Designing a minibinder against a Streptomyces metallo-hydrolase

A tyrosine sits among leucines on a strand of the target, an MBL fold metallo-hydrolase from Streptomyces, where a 65-residue minibinder is modelled to dock. All structures and binding changes here are computed, not measured in the lab.

Target sequence: MPNAGLRISTPDAVLVYTGDTGPSEDIPRLAEGADLFLSEATYVHRVPSPGDAPYLLTARLAGEYARQAGAARLLLTHLWPGTDTGAALEAAGEAFAGSLDIAAPDLVVDL

Starting binder: SMFREAIRRYRGLALKIHRRIAPDLNELLLAPEDSPNAPRVLSETPNRMRLRYPDGTIAIVELIQ

The binder's first helix lies over that tyrosine, Tyr17, while its first and fifth strands pair with target strands on either side. Every replacement is made in the binder, on the best design so far, called the template.

Variant 1. Binder Arg20 grazes target Leu111, Glu62 forms a salt bridge with target Arg7, and Ile64 rests on target Leu30. Do glutamate in place of Arg20, isoleucine in place of Glu62 and valine in place of Ile64 improve predicted binding? Result: No, predicted binding is worse. No reliable pose emerges, so contacts cannot explain the loss.

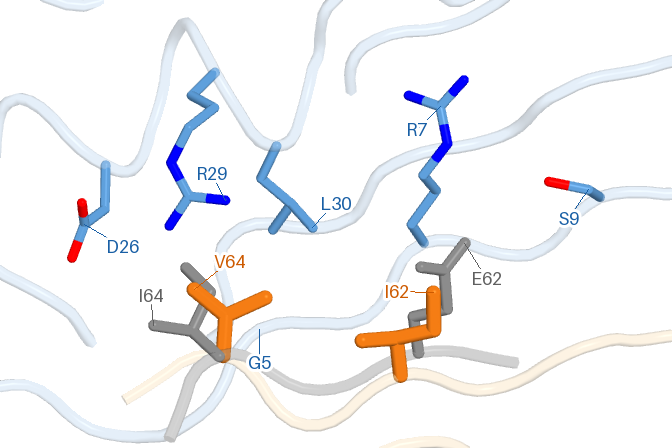
Valine at 64 and isoleucine at 62, overlaid on the earlier pose near target Arg7 and Leu30, with old side chains gray, new ones orange and target residues blue. Each close-up shows one of several predicted models, with close polar atoms joined by dashes; the description keeps to bonds found in a majority of the models.

Variant 2. Binder Leu13, in the first helix, touches target Tyr17, Leu38 and Thr77. Is phenylalanine in place of Leu13 a predicted gain, loss or wash? Result: A wash. The pose shifts and the ring keeps only Thr77, so extra bulk seems to add nothing.

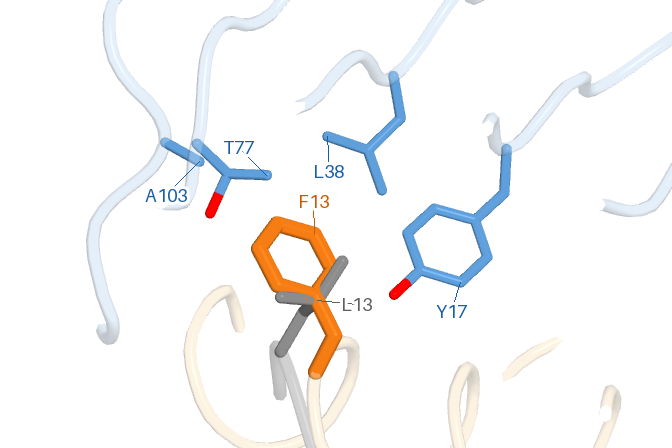
Phenylalanine in place of Leu13, with target Tyr17, Leu38 and Thr77.

Variant 3. Binder Ala59, in the fifth strand, brushes target Ile8, Ser9 and Thr10. With arginine in place of Ala59, is the binder predicted to bind less or more avidly? Result: Less avidly. The model finds no dependable pose; a long, charged side chain may crowd the paired strands.

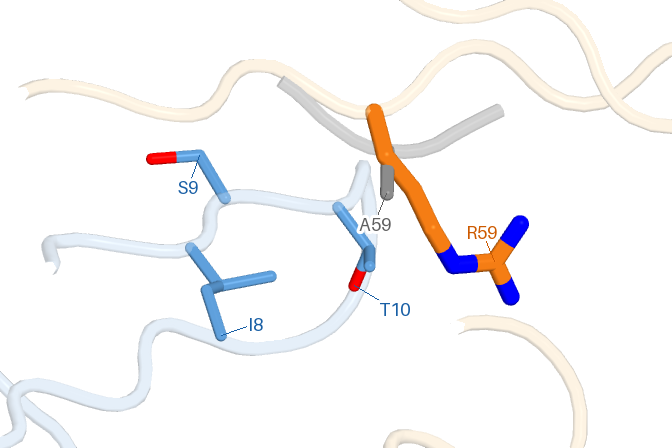
Arginine in place of Ala59, with target Ile8, Ser9 and Thr10.

Variant 4. Binder Ile60 hydrogen-bonds to target Ser9, backbone to backbone. With threonine in place of Ile60, do we lose predicted affinity? Result: No, it is about the same. The bond persists, probably because either branched side chain suits a strand. The template stays unchanged.

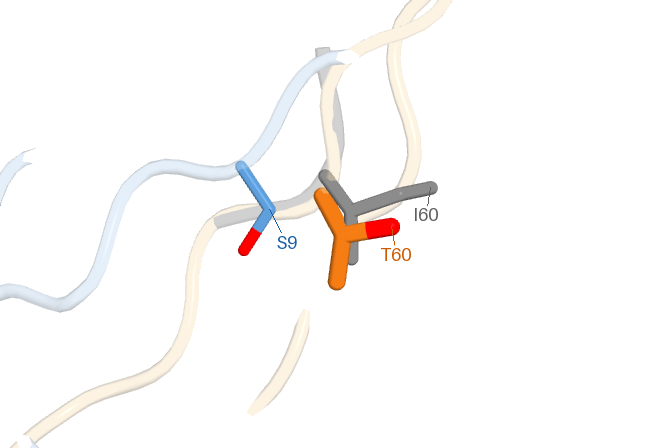
Threonine in place of Ile60, with target Ser9.

Variant 5. Binder Ala14, in a loop, touches target Pro105 and bonds to the backbone of Asp106. Binder His18 lies against target Val108 and Asp110, while Leu28 has no lasting target contact. Would glycine in place of Ala14, arginine in place of His18 and phenylalanine in place of Leu28 strengthen predicted binding? Result: Yes, and this becomes the template. Arg18 forms a salt bridge with Asp110, Gly14 keeps the backbone bond but leaves Pro105, and Phe28 makes no steady contact. The new charge pair is a plausible cause, though it is not tested alone.

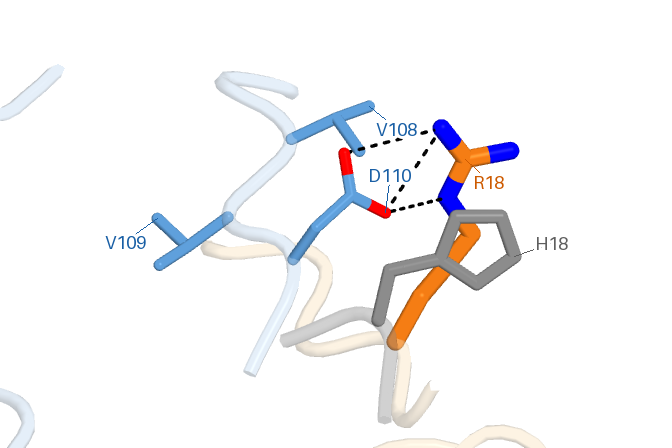
Arginine in place of His18, with target Val108, Val109 and Asp110.

Variant 6. Binder Ala59 now skims target Ser9 and Thr10. Does histidine in place of Ala59 improve predicted binding? Result: No, it is predicted to be worse. His59 settles against Thr10, but binder Thr57 loses its contact there. As with arginine, a larger side chain seems to get in the way.

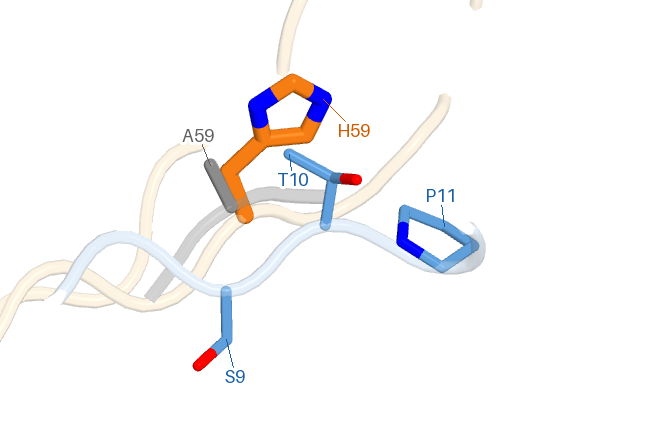
Histidine in place of Ala59, with target Ser9, Thr10 and Pro11.

Variant 7. Binder Arg9 forms a salt bridge with target Asp20, Leu13 touches target Tyr17 and Thr77, and Leu63 touches target Ala4. Are glutamine in place of Arg9, alanine in place of Leu13 and aspartate in place of Leu63 a predicted gain, loss or wash? Result: A large loss. Gln9 hydrogen-bonds to Tyr17 and the backbone of Asp20, while Ala13 and Asp63 hardly reach the target. Losing a charge pair and nonpolar packing together probably explains the drop.

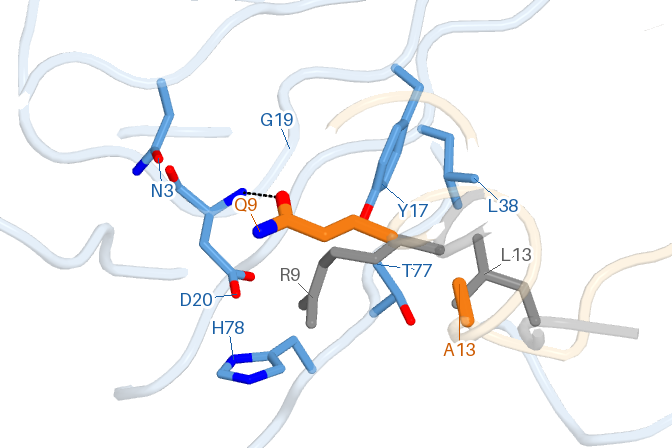
Glutamine at 9 and alanine at 13, with target Tyr17, Asp20 and Thr77.

Variant 8. In the fifth strand, binder Val61 touches target Ile8, and Ile64 touches target Gly5, Leu6 and Leu30. With lysine in place of Val61 and tyrosine in place of Ile64, is predicted binding less or more avid? Result: Less avid. Lys61 still meets Ile8, but Tyr64 packs only against Leu30, and binder Ala6 leaves target Leu6. Either the charge or the ring may fit this nonpolar surface poorly.

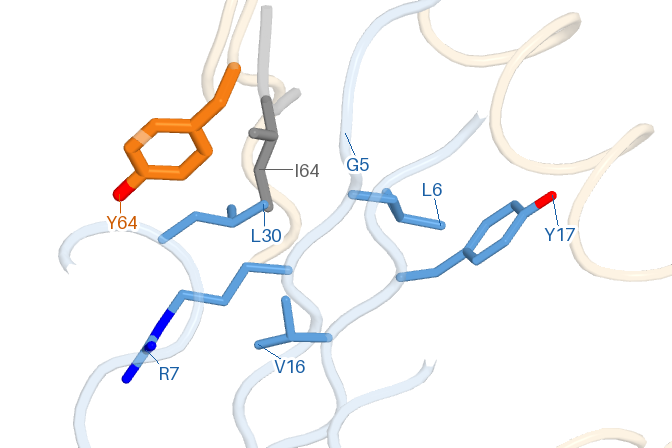
Tyrosine in place of Ile64, with target Gly5, Leu6 and Leu30.

Variant 9. Binder Tyr10, in the first helix, lies against target Leu15, Tyr17 and Leu38. With leucine in place of Tyr10, do we lose predicted affinity? Result: No, we gain it, and Leu10 joins the template. Leucine keeps only the Tyr17 contact, so added contacts do not explain the gain. A smaller side chain without a hydroxyl may sit more comfortably on this oily patch.

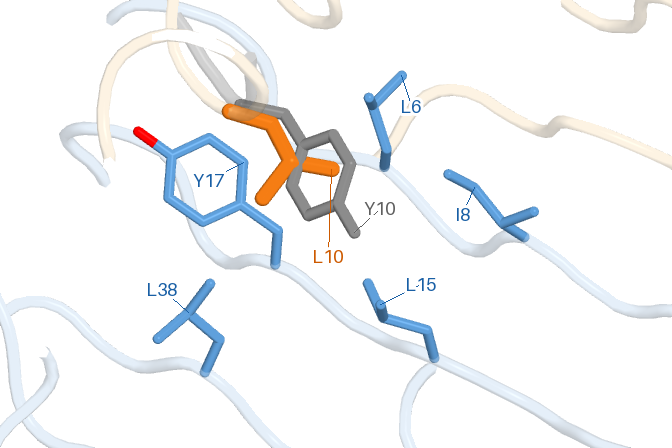
Leucine in place of Tyr10, with target Leu15, Tyr17 and Leu38.

Variant 10. Binder Phe3 grazes target Leu6, and Ile64 touches target Gly5, Leu6, Arg7 and Leu30. Would leucine in place of Phe3 and valine in place of Ile64 strengthen predicted binding? Result: Yes, and both are carried forward. Leu3 still only grazes Leu6, and Val64 gives up Arg7, but binder Leu10 now reaches target Leu6 and Leu63 meets target Ala4. Smaller side chains may let their neighbours settle closer. Val64 also appears in the unsuccessful first variant, so it guarantees nothing.

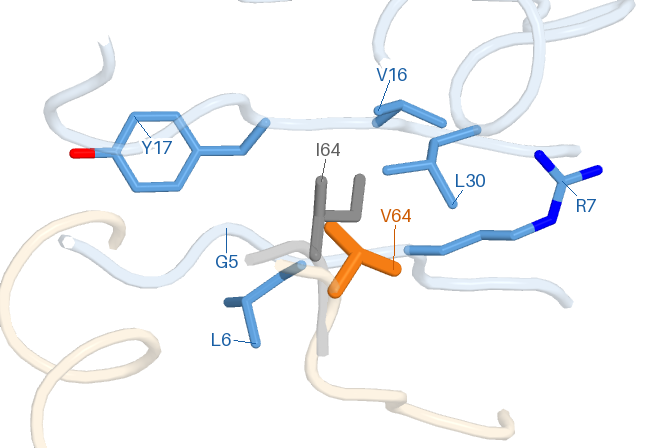
Valine in place of Ile64, with target Gly5, Leu6, Arg7 and Leu30.

Variant 11. Binder Ile7, in the first helix, rests on target Leu6. Does leucine in place of Ile7 improve predicted binding? Result: No, it stays about the same, and Ile7 remains. Leu7 keeps the contact while binder Leu10 loses it, suggesting that either isomer covers this spot adequately.

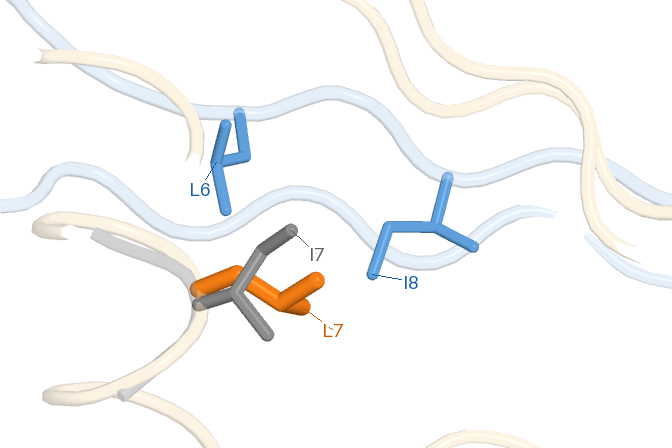
Leucine in place of Ile7, with target Leu6 and Ile8.

Variant 12. Binder Gly14 bonds to the backbone of target Asp106, and Arg19 forms a salt bridge with target Asp12. Are isoleucine in place of Gly14 and isoleucine in place of Arg19 a predicted gain, loss or wash? Result: A large loss. Both interactions vanish, the pose shifts, and binder Leu15 leaves target Leu38, Ala103 and Leu107. A branched residue may strain the loop, and isoleucine cannot pair with an acid.

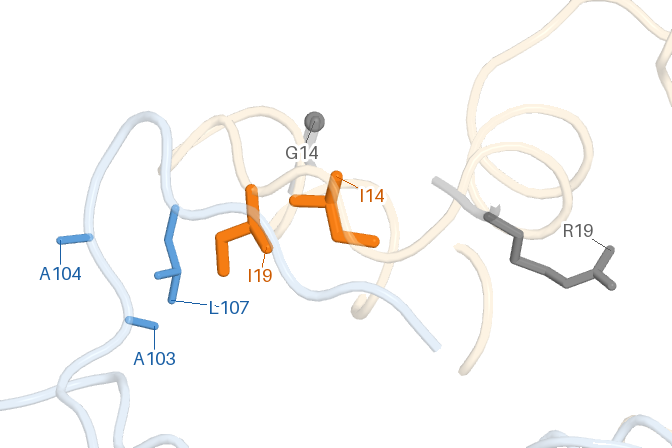
Isoleucines at 14 and 19, with the old binder overlaid on the new pose near target Ala103, Ala104 and Leu107.

Variant 13. Binder Gly14 bonds to target Asp106, Arg18 pairs with target Asp110, and Val64 touches target Gly5, Leu6 and Leu30. With alanine in place of Gly14, histidine in place of Arg18 and isoleucine in place of Val64, is predicted binding less or more avid? Result: Less avid. These starting residues regain target Pro105 and Arg7, but His18 keeps only its backbone bonds. This again suggests, without isolating it, that the Asp110 salt bridge helps.

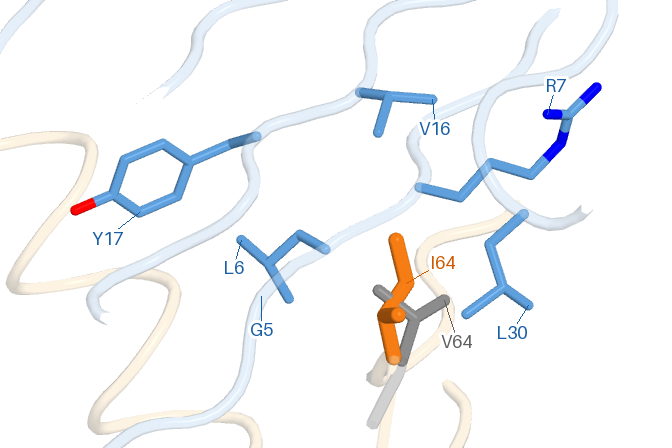
Isoleucine in place of Val64, with target Gly5, Leu6, Arg7 and Leu30.

Variant 14. Binder Glu62 now holds target Arg7 only through the backbone. With aspartate in place of Glu62, do we lose predicted affinity? Result: No, it is roughly kept, and the template stands. The backbone bond survives, so the acid's length seems unimportant.

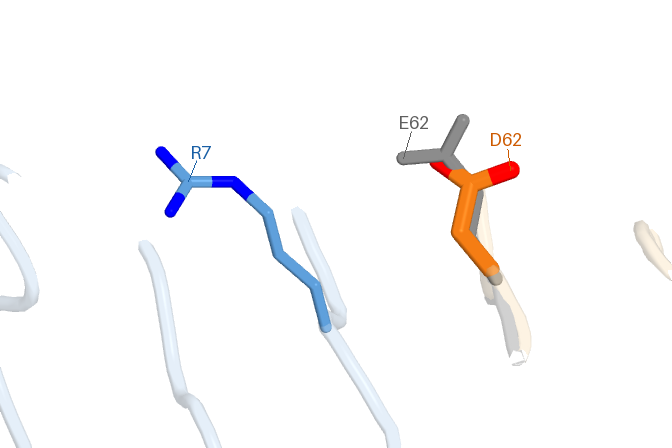
Aspartate in place of Glu62, with target Arg7.

Variant 15. Binder Ala6 touches target Leu6, Arg19 pairs with target Asp12, and Leu63 touches target Ala4. Would glutamate in place of Ala6, leucine in place of Arg19 and lysine in place of Leu63 strengthen predicted binding? Result: No, it is predicted to weaken greatly. Glu6 stays on Leu6, but binder Ile7 and Leu10 leave it, and Leu19 and Lys63 make only glancing contact. Charge on the nonpolar patch and the lost salt bridge may both contribute.

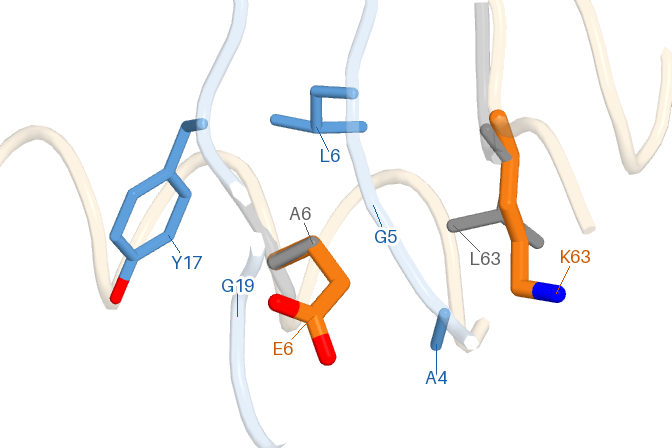
Glutamate at 6 and lysine at 63, with target Ala4, Gly5 and Leu6.

Variant 16. Binder Leu10 touches target Leu6 and Tyr17, and Glu62 bonds to the backbone of target Arg7. Do glutamine in place of Leu10 and isoleucine in place of Glu62 improve predicted binding? Result: No, it is predicted to be far worse. The pose shifts: Gln10 hydrogen-bonds to target Ala4, Ile62 bonds to target Gly5, and binder Ala6 and Ile7 leave Leu6. Polar glutamine may unseat the helix, though Ile62, also present in the first variant, could share responsibility.

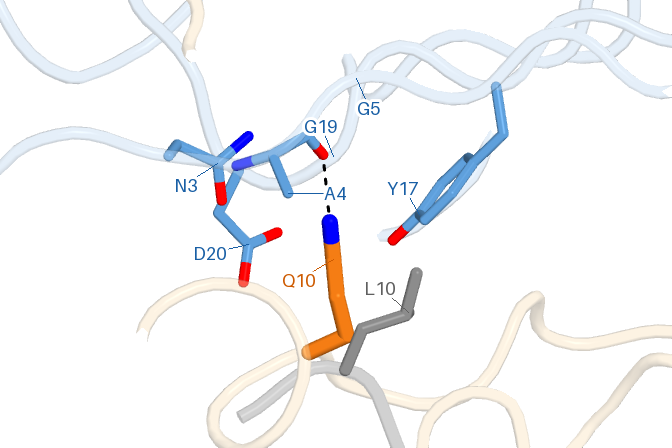
Glutamine in place of Leu10, with the old binder overlaid on the new pose near target Ala4, Tyr17 and Asp20.

The best design is variant 10, carrying Leu3, Leu10, Gly14, Arg18, Phe28 and Val64. It is predicted to bind far better than the start, with a confidently modelled interface.

Final binder: SMLREAIRRLRGLGLKIRRRIAPDLNEFLLAPEDSPNAPRVLSETPNRMRLRYPDGTIAIVELVQ

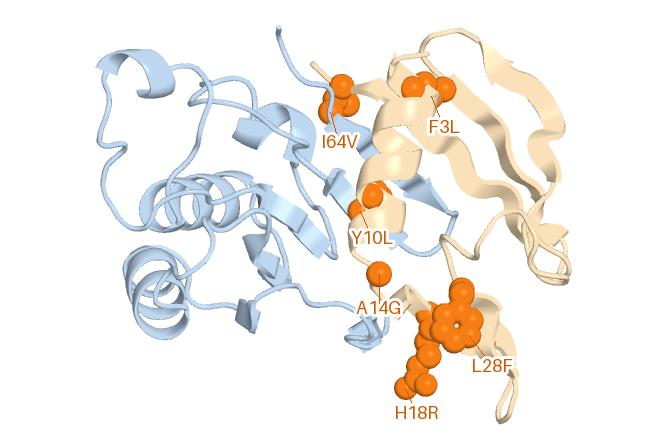
The final complex, target pale blue and binder pale orange, with side chains that differ from the start as orange spheres.

The predictions favor modest nonpolar side chains at binder positions 6, 7, 10, 13 and 15, covering target Leu6, Tyr17, Leu38 and Leu107; leucine's advantage over tyrosine at 10 is the one gain shown alone. Binder residues 16 and 18 pair through the backbone with target Leu107 to Leu111, and residues 60, 62 and 64 with target Ser9, Arg7 and Gly5. Position 60 tolerates threonine, and 62 either acid.

Evidence from combined replacements also favors arginines at binder positions 18 and 19, facing target Asp110 and Asp12, glycine at 14, and nonpolar residues at 61, 63 and 64. The predictions argue against enlarging Ala59 and, less certainly, against a branched residue at 14, isoleucine at 62, or polar and charged groups on the nonpolar patch.